# Side-chain replacements in an antibody Fv against a MazF-family toxin

The target is the MazF-family toxin component of a Limosilactobacillus toxin-antitoxin system.

Target sequence: MSKEYYCQGDVLYFDFGALEGNEIGGIRPAVVLSTNAYNKHTQSLIVLPVTTRGTNFNCYVPLYGYKNVHGRVNTAQIYSFSTDRARSLPIDHLTFEDFRRIRLKTMENIL

Starting Fv, numbered sequentially along each chain: VH: QVQLQQPGTDLVKPGASVKLSCKASGYIDTNAFIHWVKQRPGQGLEWIGNIRLSNGRINQNEKFKNKATLTVDKSSSTAYMHLSSLTSEDSAVYYCAIVTNGNEYWGQGTTLTVSS VL: DIVMTQSQKFMSTSVGDRVSVTCKASQNVYNVFAWYQQKPGQSPKALIYSISKRYSGVPDRFTGSGSGTDFTLTISDVQSEDLTEYFCEQYFLKPVTFGGGTKLEIK

This is the structural model for those sequences.
């Protein structure tokens, strides 16, 4: 039941673990990119990390006006991880416009 | 402009069940959660759980998993909390609350009295 | 469960004073932290979210500060209507938990 709690567009603190190189690691806010159906059936989330560090890359999408989340979404670092890495309740939910922008930037990195 | 309507009081007997309601009015983001909070007389606040309006998914305090059941009727924007097997420990004020449109709104609370 | 501790149950102050209410979380809750006011017989009123952000309609004499595990609500120029009870809250992890409360009283 708790593993099905998260929805597409939710923002939550997520444990990216110890990663390597320029990968964003540790516990930080993440955007749930994956659909509700995917999240339910796989017990996993496809997430994008949020960071306050680094330069303004074209792949970074800034977030403004949210209750708790602050920073930029890194659309170049796409992770499919177990929902068990979620560390918080949903702390924010993206607007349709911001989610659409993030989805488009993410797709541009793959297409 | 957002308001949460709760019945003011309810009197029930031990062993019975009750269904408390929380009706939201005004413009509400359906991704918002309705939270339920218990406050016994002269005591602090205790979170029971929450429910997302758009899909009825819940997250709940394990302390209440056998006591409280949360549901939502999306068409009427009404959240419900069913309390079972009532005892005097369940006598309290029960609040609902929502964060939406950049603000936080609380119902006035339902005072539940469990008495023989 | 994350325990929210308000070590002072009662604090004495006077109208016009500056008073600080403290709260300690048993673990890091990041900025996922709020302050509430509750007057007798009324529902809680949310004052501060995300450590330091005021909700609309909350007077600017209320300020929140802190980080991680140690948080402070400061009331500058205390008014008579401020002499009531204040609770902290973490909404980072389930169950959401509240502090035990701090009641401000007239000196």
């Amino acid at each position: 039941m708790s593993k099905e709690y998260y929805c597409q567009g939710d923002v939550l603190y997520f444990d990216f673990g110890a990663l390597e190189g320029n990968e964003i690691g540790g516990i930080r806010p993440a955007v749930v990119l994956s659909t509700n159906a995917y999240n339910k059936h796989t017990q996993s989330l496809i997430v994008l990390p949020v960071t306050t560090r680094g330069t303004n890359f074209n792949c970074y999408v800034p977030l403004y006006g949210y209750k708790n989340v602050h920073g930029r979404v890194n659309t170049a670092q796409i992770y499919s991880f177990s929902t068990d890495r979620a560390r918080s309740l949903p702390i924010d939910h993206l607007t349709f416009e911001d989610f659409r922008r993030i989805r488009l930037k993410t797709m541009e990195n793959i297409l | 402009q957002v308001q949460l309507q709760q019945p003011g009081t309810d009197l029930v007997k031990p062993g019975a069940s009750v269904k408390l309601s929380c009706k939201a009015s005004g413009y509400i983001d359906t991704n918002a959660f309705i939270h339920w909070v218990k406050q016994r007389p002269g005591q602090g606040l205790e979170w029971i759980g929450n429910i997302r309006l758009s899909n009825g998914r819940i997250n709940q305090n394990e302390k209440f998993k056998n006591k409280a059941t949360l549901t939502v009727d999306k068409s009427s924007s009404t959240a419900y909390m069913h309390l079972s097997s009532l005892t005097s420990e369940d006598s309290a004020v029960y609040y609902c609350a929502i964060v939406t449109n950049g603000n936080e709104y609380w119902g006035q609370g339902t005072t539940l009295t469990v008495s023989s | 469960d994350i325990v929210m501790t308000q070590s002072q149950k009662f604090m004495s102050t006077s109208v016009g004073d500056r008073v600080s209410v403290t709260c300690k979380a048993s673990q890091n809750v990041y900025n996922v932290f709020a302050w509430y006011q509750q007057k007798p017989g009324q529902s809680p009123k949310a004052l501060i979210y995300s450590i330091s952000k005021r909700y609309s309609g909350v007077p600017d004499r209320f300020t929140g500060s802190g980080s991680g595990t140690d948080f402070t609500l400061t009331i500058s120029d205390v008014q008579s209507e401020d002499l009531t009870e204040y609770f902290c809250e973490q909404y980072f992890l389930k169950p959401v938990t509240f502090g035990g409360g701090t009641k401000l009283e007239i000196k």

All structures and effects described here were computed, and none was measured in an experiment.

## Step 1: VH R57N

VH R57N, in CDR-H2, was favored by the calculation and gave the new working design. Arginine had packed against target E4 and Y5, hydrogen-bonded to the E4 backbone and formed a salt bridge with E4. Asparagine kept everything but the salt bridge, suggesting that a compact polar side chain suited this loop better than a long, charged one.

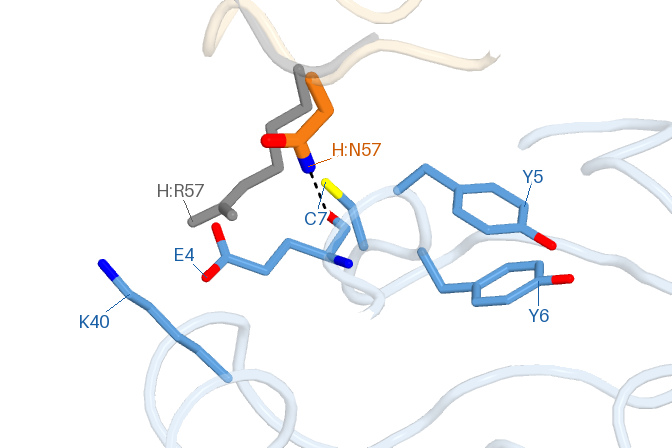
VH R57N beside target E4, Y5, C7 and K40, with the old side chain gray, the new one orange and target residues blue. Each close-up shows one of several predicted models, with close polar atoms joined by dashes; the text follows the consensus of the predictions, so the two can differ.

## Step 2: VH R52K

VH R52K, also in CDR-H2, was strongly disfavored. Lysine preserved arginine's packing on target C7 and salt bridge with D10, but lost a hydrogen bond to the Y5 backbone. Positive charge alone was apparently insufficient, and arginine stayed.

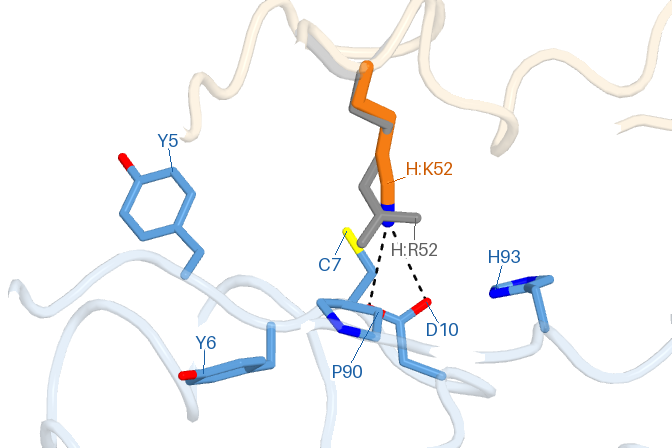
VH R52K with target Y5, C7, D10, P90 and H93.

## Step 3: VH N103L

VH N103L, in CDR-H3, was superior by the score and joined the working design. Neither residue touched the target consistently. VH I58 gained packing against target K3 elsewhere, so the benefit may have been indirect, but the local contacts did not explain it.

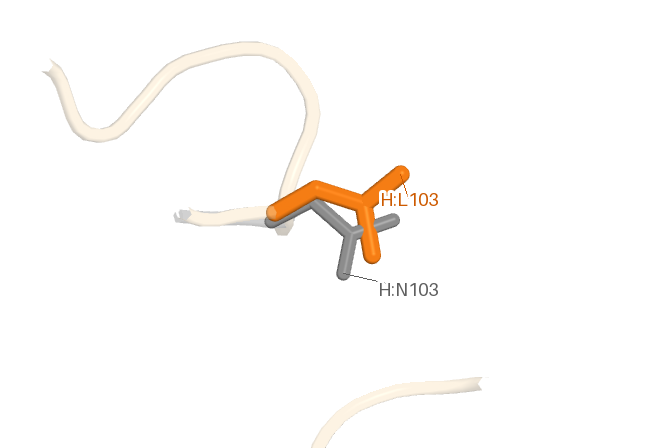
VH N103L, with no target residue close enough to be drawn.

## Step 4: VL K94R

VL K94R, in CDR-L3, was predicted to destabilize the complex and was dropped. Lysine had formed a salt bridge with target E4 and packed on L89. Arginine lay against Y5 and L89 without that bridge, while VH N57 and I58 lost hydrogen bonds to the target backbone at K3 and Y5. The broader guanidinium group may have disturbed the fit of this loop.

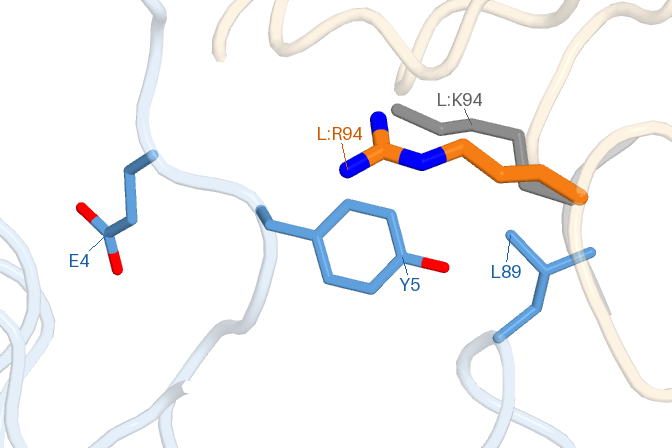
VL K94R with target E4, Y5 and L89.

## Step 5: VL S50H/F92Y

VL S50H/F92Y was far inferior by the score and was discarded. In CDR-L2, serine had only grazed target K67 and N68, whereas histidine packed on N68 and H70 and hydrogen-bonded to the N68 backbone. In CDR-L3, tyrosine retained phenylalanine's contacts with target Y13 and R87, but lost S88 and the main-chain hydrogen bond with L89. VL N31 also lost its bonds to target N68. Either replacement could have been responsible.

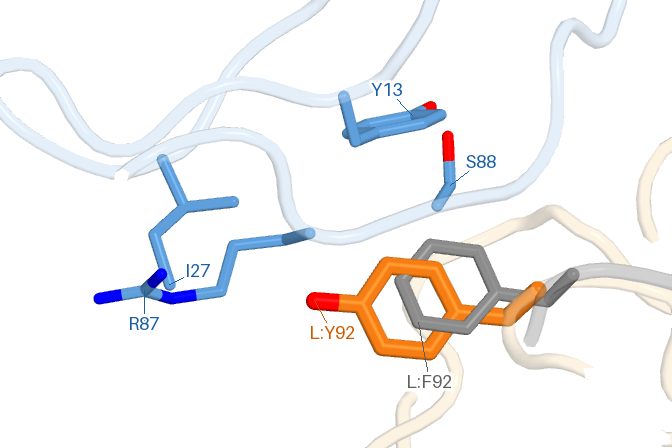
VL F92Y with target Y13, I27, R87 and S88.

## Step 6: VH N57R

The calculation strongly disfavored the reversion VH N57R, so asparagine remained. In the working design, it hydrogen-bonded to the backbone of target K3 and Y5 and packed on Y5 and C7. Arginine traded these contacts for the E4 salt bridge and came close to the like charge of target K40, while VH I58 lost hold of K3. As in step 1, close backbone pairing seemed worth more than this ion pair.

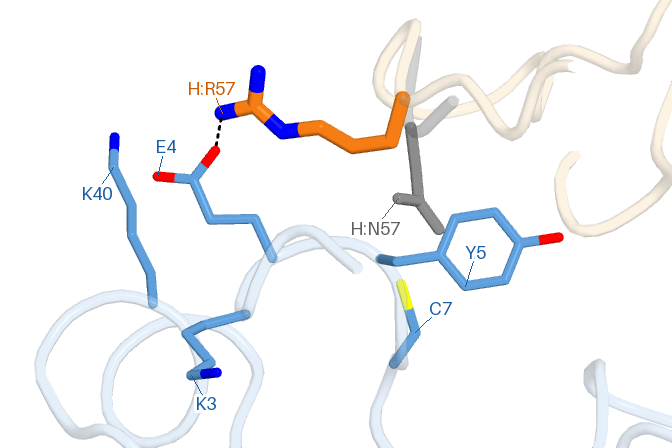
VH N57R with target K3, E4, Y5, C7 and K40.

## Step 7: VH R52K

Retried with VH L103 present, VH R52K was again far inferior and was rejected. Both residues contacted target C7 and D10, but with lysine, VH N57 and I58 lost contacts with target K3. Arginine had no bond to Y5 this time, so losing that bond could not explain both results. Its flat guanidinium group may have positioned CDR-H2 better than lysine's amine.

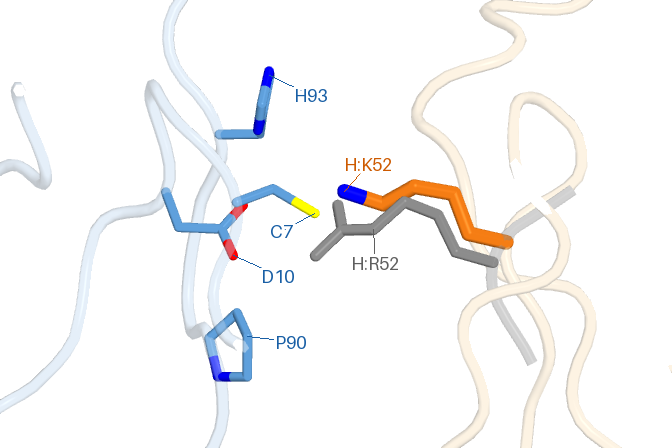
VH R52K with target C7, D10, P90 and H93.

## Step 8: VH R52G

VH R52G was predicted to destabilize the complex greatly and was not kept. Glycine has no side chain to reach target C7 or D10, and it makes a loop more flexible. No reliable binding arrangement emerged, so its contacts could not be read.

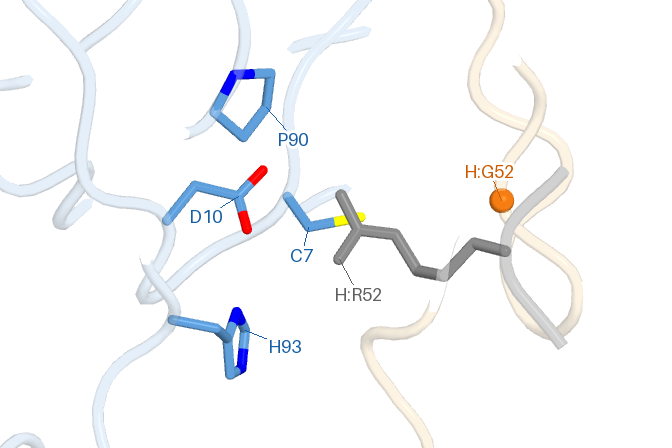
VH R52G with target C7, D10, P90 and H93.

## Step 9: VH N31D and VL Y30F

VH N31D with VL Y30F was essentially neutral by the score, and the working design stood. In CDR-H1, aspartate rested against target H93 as asparagine had. In CDR-L1, phenylalanine matched tyrosine's packing on target Y13 and I27. The hydroxyl appeared dispensable, although opposing effects of the two replacements could have cancelled.

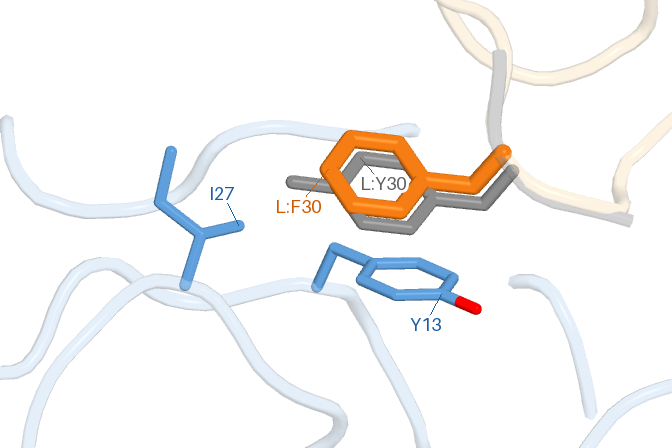
VL Y30F with target Y13 and I27.

## Step 10: VL Y49I

The framework replacement VL Y49I was disfavored and set aside. Both side chains packed on target K67, but a flat ring may support lysine's long chain and charge better than branched isoleucine does. A new salt bridge from VH E104 to K67 did not rescue the variant, in which VH N57 and I58 lost hydrogen bonds to target K3 and Y5.

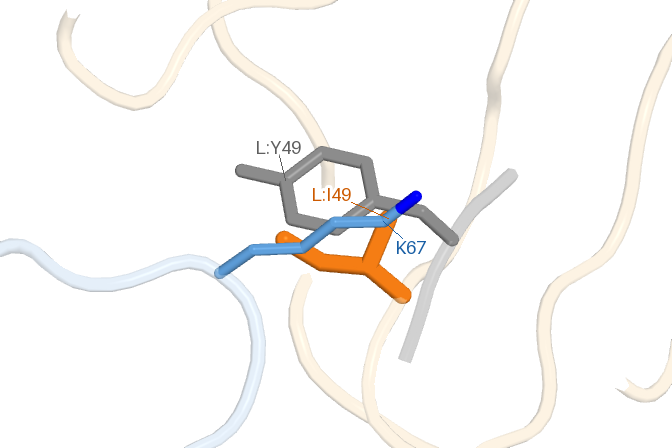
VL Y49I with target K67.

## Step 11: VH R52F and VL Y49E

VH R52F with VL Y49E proved far inferior by the score and was abandoned. The pair removed both the charge facing target D10 and the ring against target K67. Glutamate could in principle pair with that lysine, but the modelled complex was too uncertain to show contacts, and the two effects could not be separated.

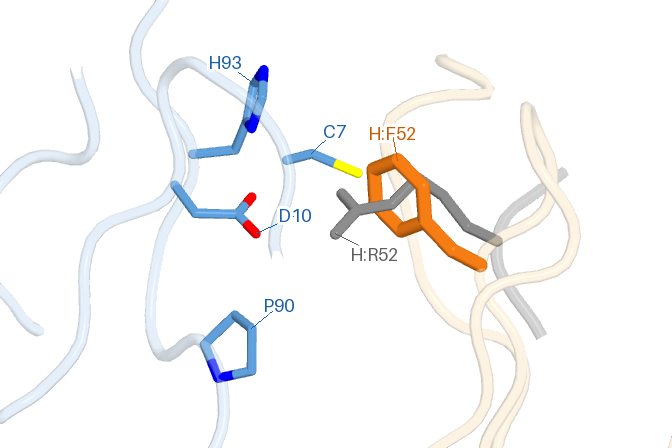
VH R52F with target C7, D10, P90 and H93.

## Step 12: VH N55W and VL F92W

Together, VH N55W and VL F92W were strongly disfavored, and neither was retained. In CDR-H2, tryptophan packed on target C7 and N36, which asparagine had only brushed. VL W92 kept phenylalanine's contacts with target Y13, R87, S88 and L89. Although VH N57 lost its bond to the target K3 backbone, the contacts did not account for so large a penalty.

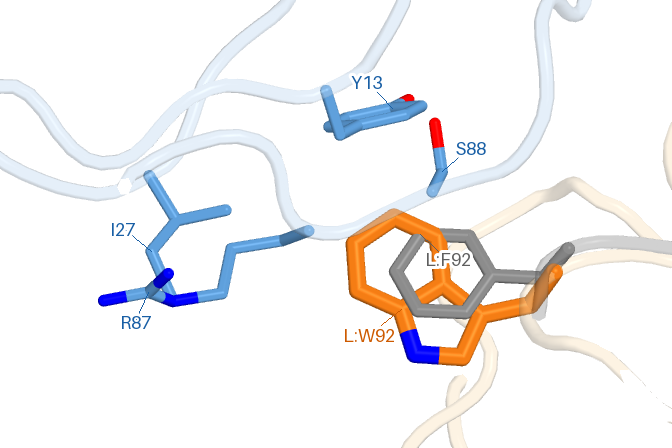
VL F92W with target Y13, I27, R87 and S88.

## Step 13: VH N55H and VL L93T

VH N55H with VL L93T was predicted to stabilize the complex, and both entered the working design. Histidine turned a glancing contact into a hydrogen bond with N36, in a target helix. Threonine in CDR-L3, like leucine before it, only skimmed target R87 and L89. The new bond is a plausible source of the gain, but neither replacement was tested alone. VH N57 lost its bond to target K3 here too, so that bond was evidently not essential.

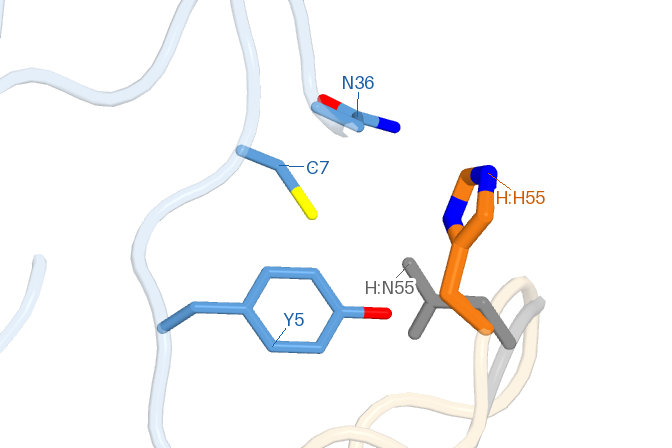
VH N55H with target Y5, C7 and N36.

## Step 14: VL S50E/K94Y

The calculation heavily disfavored VL S50E/K94Y, which was dropped. It put an acid where serine had lightly touched target K67 and N68, and removed the lysine that paired with target E4. Losing that pair would fit step 4, but without a trustworthy modelled arrangement, the cause remained open.

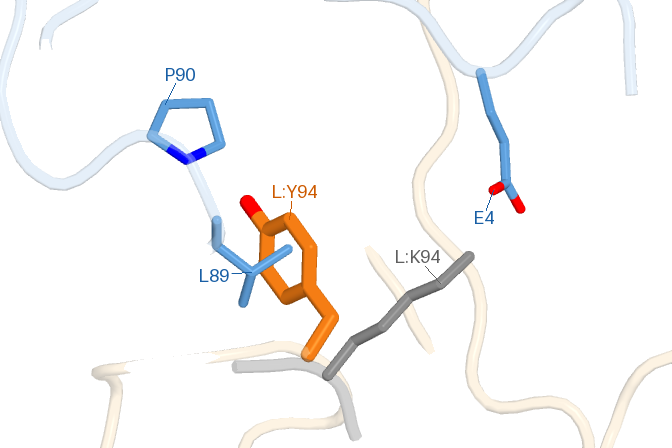
VL K94Y, laid onto the earlier design's pose, with target E4, L89 and P90.

## Step 15: VH R52Y

VH R52Y was inferior by the score, so arginine stayed. Tyrosine gave up target C7 and D10 and made only marginal contact with P90, while VH H55 lost its bond to target N36. The penalty was milder than lysine's had been in earlier designs, again suggesting that charge alone did not govern this position.

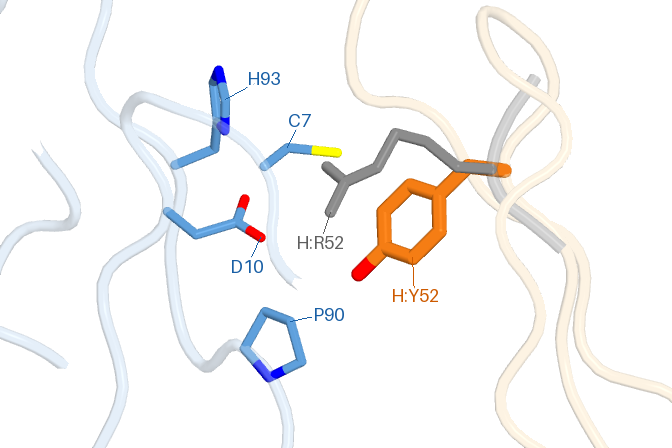
VH R52Y with target C7, D10, P90 and H93.

## Step 16: VL S50N/Y55A

VL S50N/Y55A, both in CDR-L2, was disfavored and not adopted. Asparagine added hydrogen bonds to target H70 and the K67 backbone, where serine had made little contact. Alanine gave up tyrosine's faint contact with K67, and VL K53 lost its bond to that residue's backbone. The new bonds may have displaced a useful one, though neither replacement was isolated.

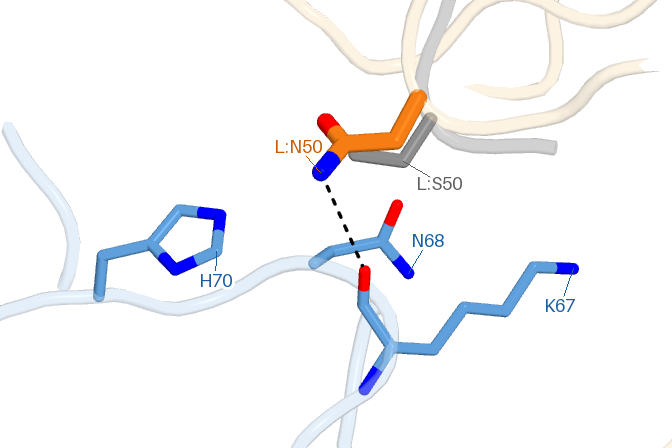
VL S50N with target K67, N68 and H70.

## The resulting design

The best design came from step 13 and carried VH N55H/R57N/N103L and VL L93T. It was far superior to the start by the score, and its interface was predicted with confidence.

Its sequence: VH: QVQLQQPGTDLVKPGASVKLSCKASGYIDTNAFIHWVKQRPGQGLEWIGNIRLSHGNINQNEKFKNKATLTVDKSSSTAYMHLSSLTSEDSAVYYCAIVTNGLEYWGQGTTLTVSS VL: DIVMTQSQKFMSTSVGDRVSVTCKASQNVYNVFAWYQQKPGQSPKALIYSISKRYSGVPDRFTGSGSGTDFTLTISDVQSEDLTEYFCEQYFTKPVTFGGGTKLEIK

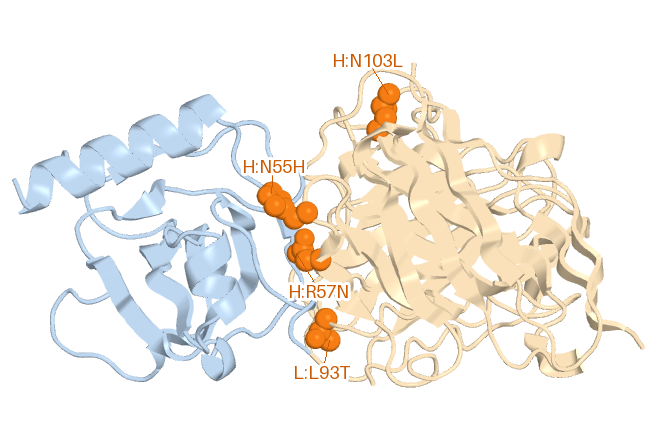
The whole final complex, with the target pale blue, the binder pale orange and side chains that differ from the start as orange spheres.

## What this target wants from a binder

On the heavy chain, the predictions favor arginine at VH 52, against target C7 and D10. They prefer asparagine to arginine at VH 57, where it bonds to the target Y5 backbone while VH I58 pairs with K3. Histidine at VH 55, facing target N36, was favored together with VL T93, and VH L103 helped without steady contact.

On the light chain, they favor lysine at VL 94 for target E4 and tyrosine at VL 49 for target K67. VL N31, K53 and Y91 supplied hydrogen bonds around target K67 and N68. Aromatic rings at VL 30 and 92 covered target Y13, with either tyrosine or phenylalanine apparently acceptable at 30.

The calculations argue against replacing VH R52 or swapping lysine and arginine as though they were equivalent. Enlarging VL S50 or F92 also fared poorly, though only in paired replacements. Added contacts often accompanied a worse prediction, so each is best weighed against what the rest of the interface loses.